Designing an antibody Fv against a KaiB domain-containing protein

The target, a KaiB domain-containing protein from Actinomycetes: MVRDPVAYSFTLYVAGPTERSEAARANLRYLCETRVPGCYEIDVVDVTERPELAEEHRVLATPTVIRHTPPPERRVIGDLESQRSVRALGLPDQGGPPQKRQER

The starting Fv: VH: EVQLVESGAEVKKPGSSVKVSCKASGYTFSSYSIHWVRQAPGQGLEWMGGIILLWGSAYYAQKFQGRVTITADESTSTAYMELSSLRSEDTAVYYCARGERFDASSMRVWGQGTTVTVSS VL: QSALTQPASVSGSLGQSVTISCTGTSSDVEDLNLVSWYQQHPGKAPNLMIYETTRASGVSNRFSGSKSGNTASLTISGLQAEDEADYYCSSLTDSMTYVFGGGTKLTVL

This is the structural model for those sequences.
Amino acid sequence: MVRDPVAYSFTLYVAGPTERSEAARANLRYLCETRVPGCYEIDVVDVTERPELAEEHRVLATPTVIRHTPPPERRVIGDLESQRSVRALGLPDQGGPPQKRQER
Amino acid sequence: EVQLVESGAEVKKPGSSVKVSCKASGYTFSSYSIHWVRQAPGQGLEWMGGIILLWGSAYYAQKFQGRVTITADESTSTAYMELSSLRSEDTAVYYCARGERFDASSMRVWGQGTTVTVSS
Amino acid sequence: QSALTQPASVSGSLGQSVTISCTGTSSDVEDLNLVSWYQQHPGKAPNLMIYETTRASGVSNRFSGSKSGNTASLTISGLQAEDEADYYCSSLTDSMTYVFGGGTKLTVL
């Protein structure tokens, strides 16, 4: 079954196991679980194993996160530690901590 | 021991070109990137571009686009940077540096620098 | 013009600590990515000290790096005379280019 195209789809490019790549992976998963739970996919590509994919997508540095859907495509380089890099991914903003703030 | 050894100093006239070489040893050349960084007298460091040897693509700072060409010869483990249409402002020390895997974020090994003087 | 701003100089006494800042100043570098720190002694090539939060091999634990928002910091504790040098930060911009800060001259008193 093909998922709805409005769902969030990402590829995380890494170059072997590094502290920065592990941080990027953890941060991306945390963001997706808190902001779009159940509505995301994350593919992890190791460019040392699949260099053709890095070249095809012009991945010049690792870690790099590419959000493929929803359009337009977003690209963020680094480990998603900064709030600006997180906002660049275009995920819904939950506001403060996601406790009982569901009244909207 | 990982080393980068650059070609010797150059004195050039305005309008000419210079090609600096960077011979690598002590590691698998094709597994790392090579970057070029220059430093004018009394000035800071300036990234010019680099080449990712895993697939052979070169990338350039916008300021140098069209004037710089970065290449590599894997059979001799040597990278090259050619800068054309030289001006007096191009007088600088030109460094090559090895980046980790794909990027310049950790240029750990540096060449000794090549002084290029552009004067009439 | 520089996308990364560093103080032109800092100073500290032997045995004390200093911190050198590196701040993104344009829309392309408001968030610092792949931040590294280099030490350069006069007449020598730069030497990598910190990449992201990791010390380069052989670098003393007196050197540490941190990042918060659009600012990265290099802290040098237990200052020694040989720490007197120029220090540069670098970052990858959102436009897929690398930039260096203008450099900071550290004087050890």
């Amino acid at each position: 079954m093909v998922r709805d195209p409005v769902a969030y789809s990402f590829t995380l490019y890494v170059a072997g196991p590094t502290e920065r790549s592990e941080a990027a992976r953890a941060n991306l998963r945390y963001l997706c679980e808190t902001r779009v739970p159940g509505c995301y996919e994350i593919d992890v590509v190791d460019v040392t194993e699949r260099p053709e994919l890095a070249e095809e997508h012009r991945v010049l540095a690792t870690p790099t996160v590419i959000r493929h859907t929803p359009p337009p495509e977003r690209r963020v380089i680094g480990d998603l530690e900064s709030q600006r890099s997180v906002r660049a991914l275009g995920l819904p903003d939950q506001g403060g901590p996601p406790q009982k703030r569901q009244e909207r | 021991e990982v080393q980068l050894v650059e070609s010797g100093a150059e004195v050039k006239k305005p309008g000419s070109s210079v090609k600096v070489s960077c011979k690598a040893s002590g590691y698998t050349f094709s597994s790392y990137s090579i970057h070029w960084v220059r430093q004018a007298p009394g000035q800071g460091l300036e990234w010019m571009g680099g080449i990712i040897l895993l697939w052979g693509s070169a990338y350039y700072a916008q300021k140098f686009q069209g004037r710089v060409t970065i290449t590599a010869d894997e059979s001799t483990s040597t990278a090259y940077m050619e800068l054309s249409s030289l001006r007096s402002e191009d007088t600088a020390v030109y460094y090559c540096a090895r980046g980790e895997r794909f990027d310049a974020s950790s240029m750990r090994v540096w060449g000794q620098g090549t002084t290029v003087t552009v004067s009439s | 013009q520089s996308a990364l701003t560093q103080p032109a100089s800092v100073s500290g006494s032997l045995g004390q600590s200093v911190t050198i800042s590196c701040t993104g100043t344009s829309s392309d570098v408001e968030d610092l990515n792949l931040v590294s720190w280099y030490q350069q002694h006069p007449g020598k090539a730069p030497n990598l000290m910190i990449y992201e939060t990791t010390r380069a091999s052989g670098v003393s634990n007196r050197f540490s790096g941190s990042k918060s928002g659009n600012t990265a910091s290099l802290t040098i504790s237990g200052l020694q005379a040989e720490d007197e040098a120029d220090y540069y930060c670098s970052s990858l911009t959102d436009s897929m280019t690398y930039v260096f800060g203008g450099g900071t001259k550290l004087t050890v008193l």

The site centered on a target loop running through Arg58, Val59, Leu60, Ala61 and Thr62. Around it lay loop residues Ala15, Val47 and Thr48, strand residue Ile77, and helical residues including Arg20, Pro51, Ala54, Glu55, Arg84 and Ala88.

All structures and binding outcomes here were computed, not measured. Binder residues carry a VH or VL label, all others belong to the target, and numbering is sequential along each chain. Each candidate was compared with the parent sequence, meaning the best design up to that point. The starting Fv could not be placed reliably on the target.

1. In the presence of VH R101Q + VL D31Q, predicted binding appeared unaffected. Both mutations replaced a charge with a neutral amide. VH Gln101 in CDR-H3 found no consistent partner, while VL Gln31 in CDR-L1 rested against Arg84. There were no reliable starting contacts to compare these with, and neither mutation was kept.

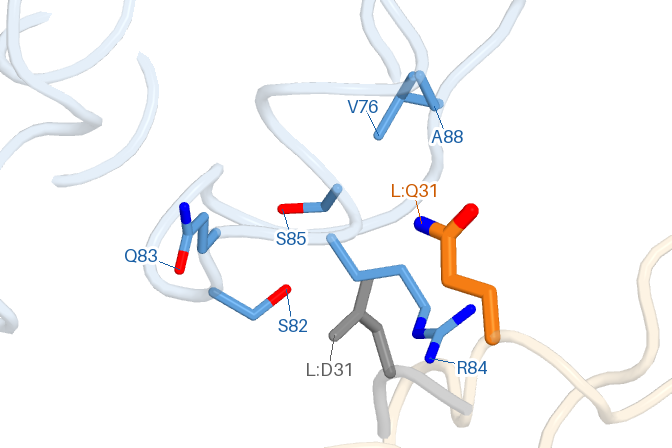
VL D31Q is shown near target Ser82, Arg84 and Ala88, with the old side chain gray, the new one orange and target residues blue. The close-ups each come from a single predicted structure, whose polar contacts are dashed; a bond that most other predictions lack is treated as absent in the text.

2. Carrying VH Y59M, the Fv was predicted to bind much like the parent sequence. Trading this CDR-H2 aromatic ring for a flexible thioether left the binding mode unresolved, so contacts could explain nothing. The tyrosine stayed.

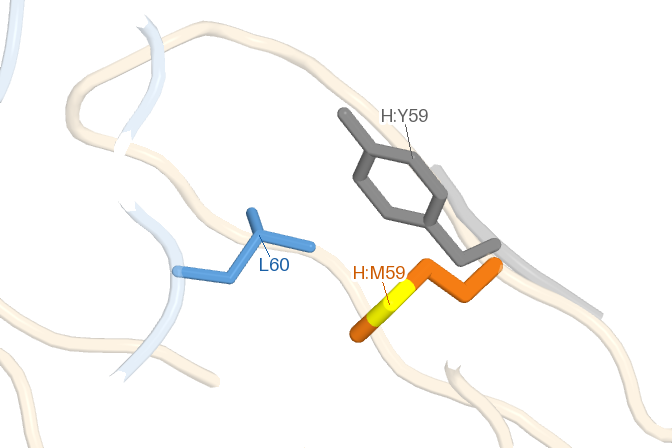
VH Y59M is shown beside target Leu60, with the old binder laid onto the new pose.

3. Under VL L34S, modeled binding was essentially unchanged. A small polar side chain replaced a hydrophobic one in CDR-L1, but the Fv still had no well-defined position on the target. The starting design remained the parent sequence.

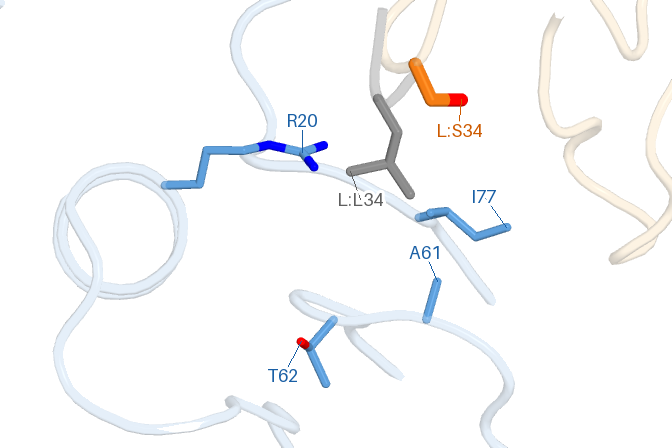
VL L34S is shown with target Arg20, Ala61, Thr62 and Ile77.

4. VH W55Y was a gain for predicted binding. The complex now took a definite shape, with VH Tyr55 in CDR-H2 lying against Ala54, Glu55 and Val59 and hydrogen bonding to the Val59 backbone. Tyrosine probably suited this spot because it combines a flat packing surface with a hydroxyl at its tip, which tryptophan lacks. This candidate became the parent sequence.

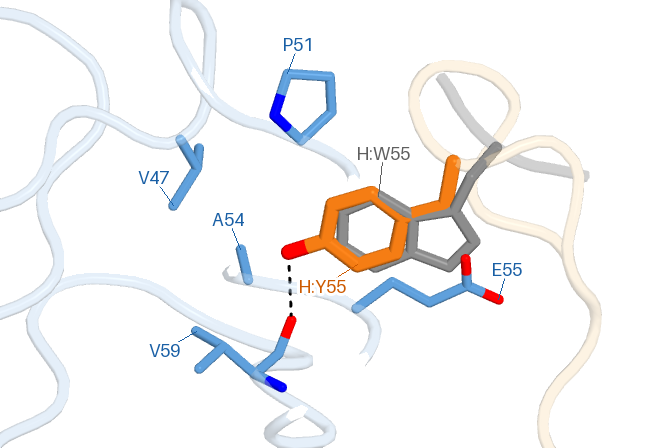
VH W55Y is shown with target Ala54, Glu55 and Val59.

5. Grafting VL L34Y onto the parent sequence left its predicted grip unchanged. The leucine had only grazed Arg20, Ala61 and Ile77. Tyrosine packed against all three and hydrogen bonded to Arg20 and the Thr62 backbone, while VL Met96 picked up Val59. However, VH Asp103 lost its own bond to the Thr62 backbone, which may have offset the additions. The mutation was dropped.

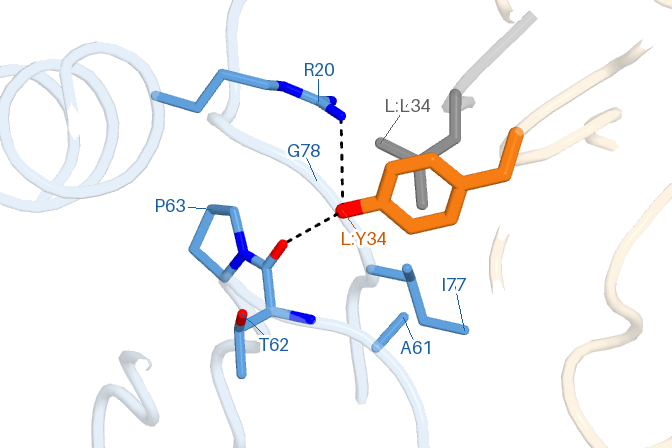
VL L34Y is shown among target Arg20, Ala61, Thr62 and Ile77.

6. With VH R101N + VH D103I present in CDR-H3, computed binding appeared unaffected. VH Arg101 had brushed Ala15, Thr18 and Thr62, and asparagine brushed only Thr62. Isoleucine kept the aspartate's contact with Ala61 and added Leu60, but gave up its hydrogen bonds to Thr62. The Fv also shifted, and VL Glu52 left Arg20. Hydrophobic packing may have balanced the lost polar contacts, and the parent sequence stood.

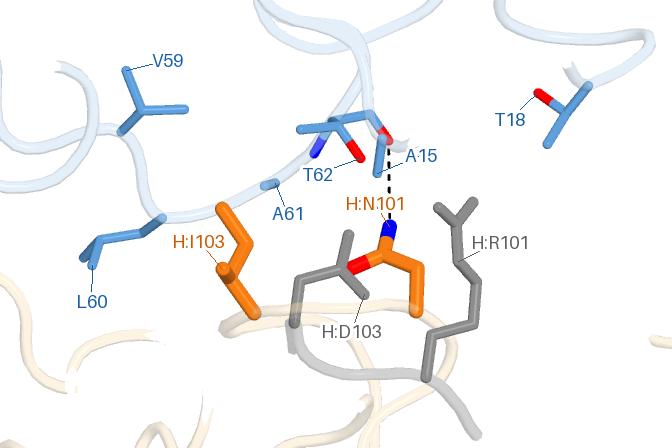
VH R101N + VH D103I is shown with target Ala15, Thr18, Leu60, Ala61 and Thr62.

7. Carrying VH A104I + VL D31H, the Fv was predicted to be a stronger binder. Like the alanine before it, VH Ile104 in CDR-H3 packed against Leu60 and shared a backbone-to-backbone hydrogen bond with it. VL His31 stayed against Arg84 without the aspartate's hydrogen bond to Ser82. Nearby, VL Leu34 gained packing with Ile77, while VL Glu30 stopped packing against Arg84. The larger isoleucine may have covered Leu60 better, but neither mutation was tested alone. Both were carried forward.

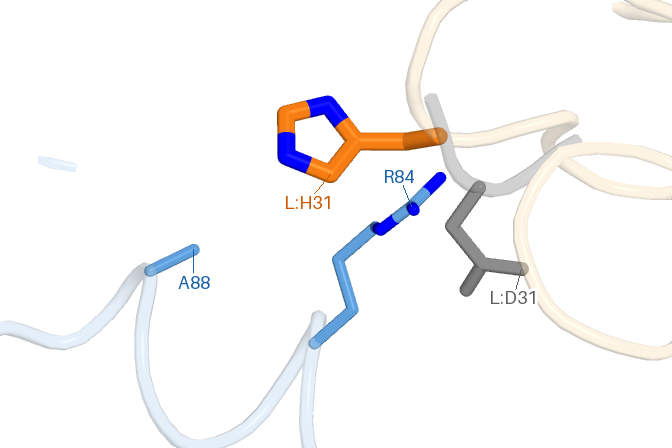
VL D31H is shown near target Arg84 and Ala88, with the old binder laid onto the new pose.

8. Under VH D103S + VL N33L, predicted binding was worse. Serine retained the aspartate's contact with Ala61 but lost Leu60 and the hydrogen bond to the Thr62 backbone. In CDR-L1, VL Asn33 had leaned on Ile77, whereas leucine made no lasting contact. VH Ile52 also left Leu60, although VH Tyr59 gained a hydrogen bond to Glu55. Thinner packing around Leu60 and Ile77 was a plausible cause, with either mutation potentially responsible. Both were discarded.

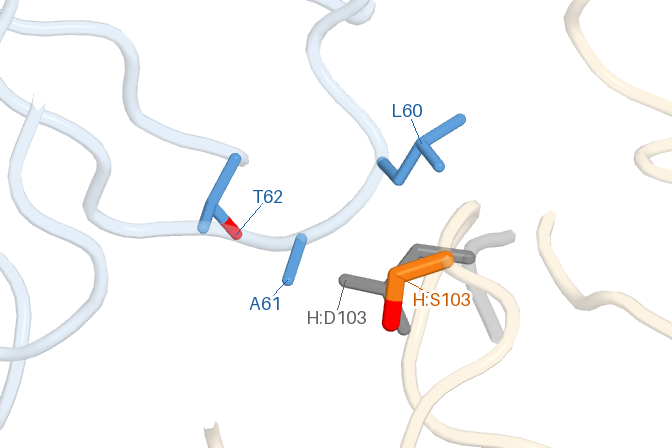
VH D103S is shown beside target Leu60, Ala61 and Thr62.

9. VH F102Y + VL H31Y was binding-neutral in the model. VH Phe102 in CDR-H3 had touched Ala15, Val47 and Thr62, while tyrosine touched Ala15 and Thr48. VL Tyr31 kept the histidine's contact with Arg84 and reached Ala88, and VH Asp103 gained a hydrogen bond to Thr62. These ring-for-ring swaps seemed to redistribute contacts without net benefit, and they were not kept.

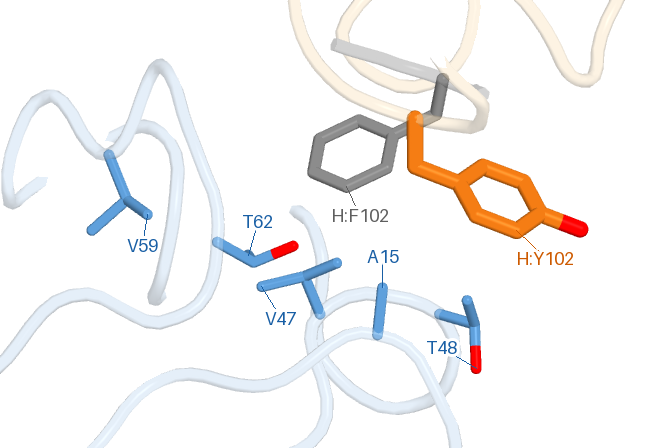
VH F102Y is shown with target Ala15, Val47, Thr48 and Thr62.

10. Grafting VH Y55W + VL M96E onto the parent sequence greatly loosened its predicted grip. Tryptophan still covered Val47, Pro51, Ala54 and Glu55, but lost both the packing and the hydrogen bond with Val59. In CDR-L3, VL Met96 had packed against Arg58 and Leu60, which glutamate hardly reached. VH Leu54, VH Phe102 and VH Asp103 also lost packing with Pro51, Thr62 and Leu60, respectively. Candidate 4 suggested that removing the tyrosine contributed, though the glutamate's share was unknown. The pair was rejected.

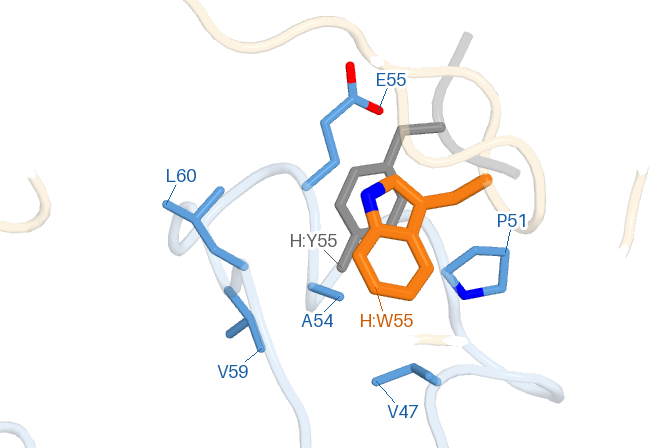
VH Y55W is shown with target Val47, Pro51, Ala54, Glu55 and Val59.

11. In the presence of VL N33I, modeled binding appeared unaffected. Isoleucine sat against Ile77 as asparagine had, and VL His31 gained a hydrogen bond to Arg84. Extra hydrophobicity at this contact apparently offered little, so the asparagine stayed.

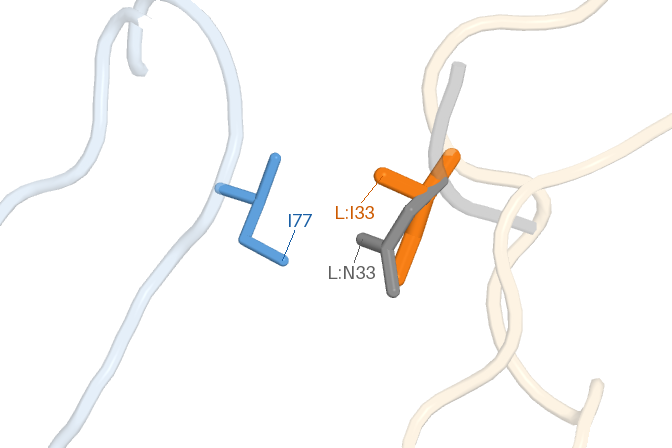
VL N33I is shown next to target Ile77.

12. Carrying VL M96D, the Fv was expected to bind more strongly than the parent sequence. Methionine had simply packed against Arg58 and Leu60. Aspartate kept the Leu60 contact and formed a salt bridge with Arg58, the likely source of the gain. Glutamate had made no such bridge in candidate 10, perhaps because of its extra length or the accompanying tryptophan. The aspartate joined the parent sequence.

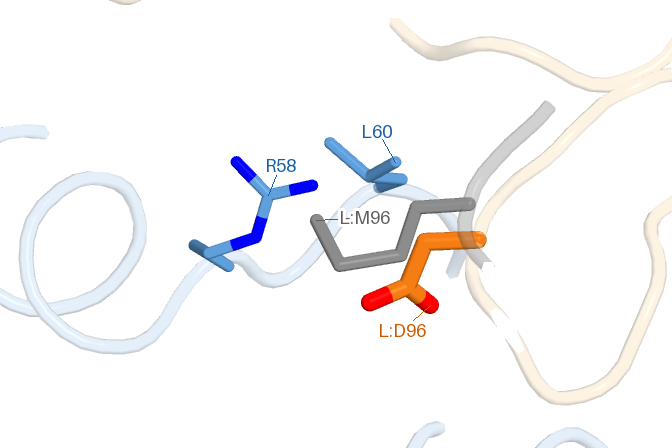
VL M96D is shown with target Arg58 and Leu60.

13. Under VH L54F, computed binding was far worse. This CDR-H2 leucine had fitted against Val47, Thr48 and Pro51, but phenylalanine met only Val47. VH Ile52 and VH Asp103 both lost Leu60, and VH Phe102 exchanged Thr62 for Thr48. The larger, rigid ring probably fitted poorly and disturbed the neighboring contacts. Leucine was retained.

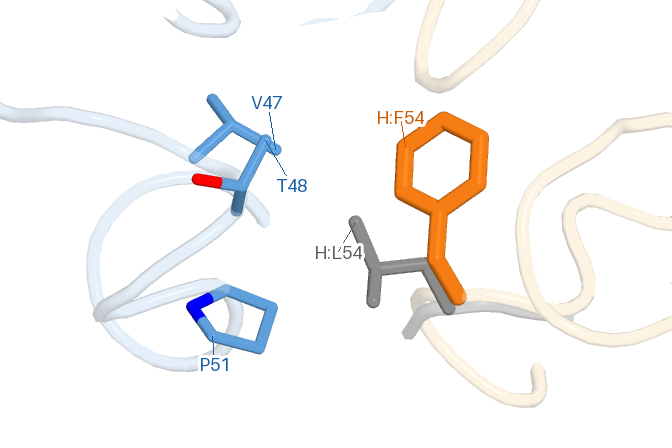
VH L54F is shown with target Val47, Thr48 and Pro51.

14. VH I52M + VL E30Y was a large loss for predicted binding. Methionine in CDR-H2 touched Leu60 as isoleucine had, while in CDR-L1 a backbone hydrogen bond from VL Glu30 to Arg84 gave way to tyrosine packing. Those local changes hardly explained so steep a fall. Wider disruption may have mattered, since VH Tyr59 left Arg58, VH Asp103 left Leu60, and VH Phe102 traded Thr62 for Thr48. The two effects could not be separated, and neither mutation was kept.

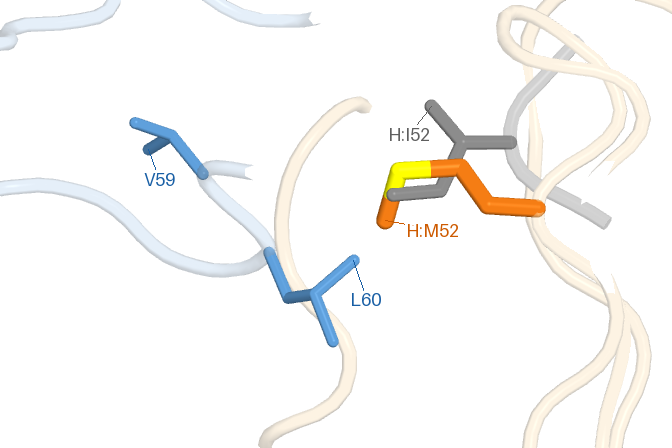
VH I52M is shown beside target Val59 and Leu60.

15. Grafting VH S57T onto the parent sequence left its modeled grip unchanged. Serine and threonine each hydrogen bonded to Glu55 from CDR-H2, so the extra methyl group seemed to be tolerated without adding anything. Serine stayed.

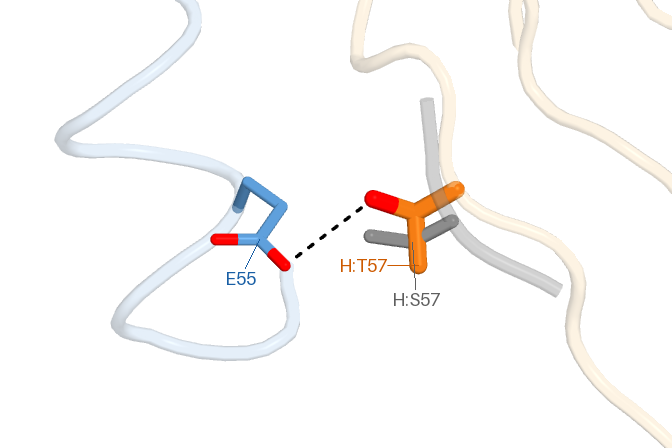
VH S57T is shown next to target Glu55.

16. In the presence of VH Y55R, predicted binding appeared sharply diminished. Tyrosine had packed against Pro51, Ala54, Glu55 and Val59 and bonded to the Val59 backbone. With arginine, the Fv could no longer be placed reliably. Despite the nearby negative charge of Glu55, a flexible cation apparently could not replace the ring and its hydroxyl. The mutation was rejected.

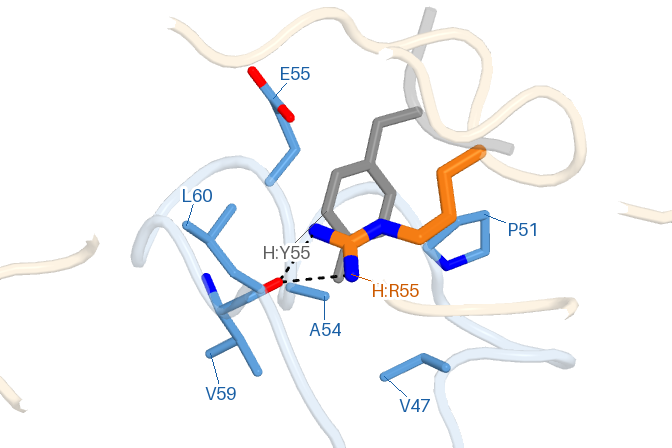
VH Y55R is shown with target Pro51, Ala54, Glu55 and Val59.

The best design overall was candidate 12, carrying VH W55Y + VH A104I + VL D31H + VL M96D. It was predicted to bind far better than the starting Fv, with moderate confidence in the modeled interface.

Its sequence: VH: EVQLVESGAEVKKPGSSVKVSCKASGYTFSSYSIHWVRQAPGQGLEWMGGIILLYGSAYYAQKFQGRVTITADESTSTAYMELSSLRSEDTAVYYCARGERFDISSMRVWGQGTTVTVSS VL: QSALTQPASVSGSLGQSVTISCTGTSSDVEHLNLVSWYQQHPGKAPNLMIYETTRASGVSNRFSGSKSGNTASLTISGLQAEDEADYYCSSLTDSDTYVFGGGTKLTVL

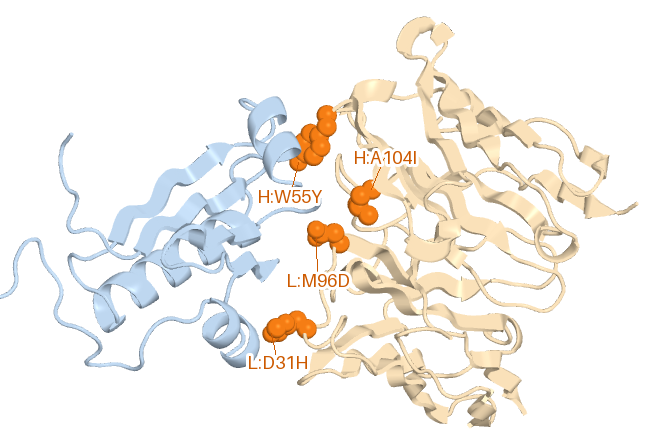
The final complex is shown with the target pale blue, the binder pale orange and the side chains that differ from the start as orange spheres.

The predictions favored a binder that gripped the target's Arg58 to Thr62 loop by both backbone and side chains. The clearest preferences were tyrosine at VH 55, packing beside the Pro51 to Glu55 helix and bonding to the Val59 backbone, leucine at VH 54 against Val47, Thr48 and Pro51, and aspartate at VL 96 opposite Arg58.

Around these, the favored design covered Leu60 with hydrophobic side chains from VH Ile52, VH Tyr59 and VH Ile104. It bonded to Thr62 through VH Arg101 and VH Asp103, and offered an aromatic ring at VH 102 and a small hydroxyl side chain at VH 57. VL Asn33, VL Leu34 and VL Leu92 covered Ile77, while VL Glu30 and VL His31 met Arg84. VH Ile104 and VL His31 were supported only as a pair.

The predictions argued against tryptophan or arginine at VH 55, phenylalanine at VH 54, and the combinations VH D103S + VL N33L and VH I52M + VL E30Y. Extra contacts alone often brought no predicted gain, whereas every weaker candidate with a defined pose had lost some packing against Leu60.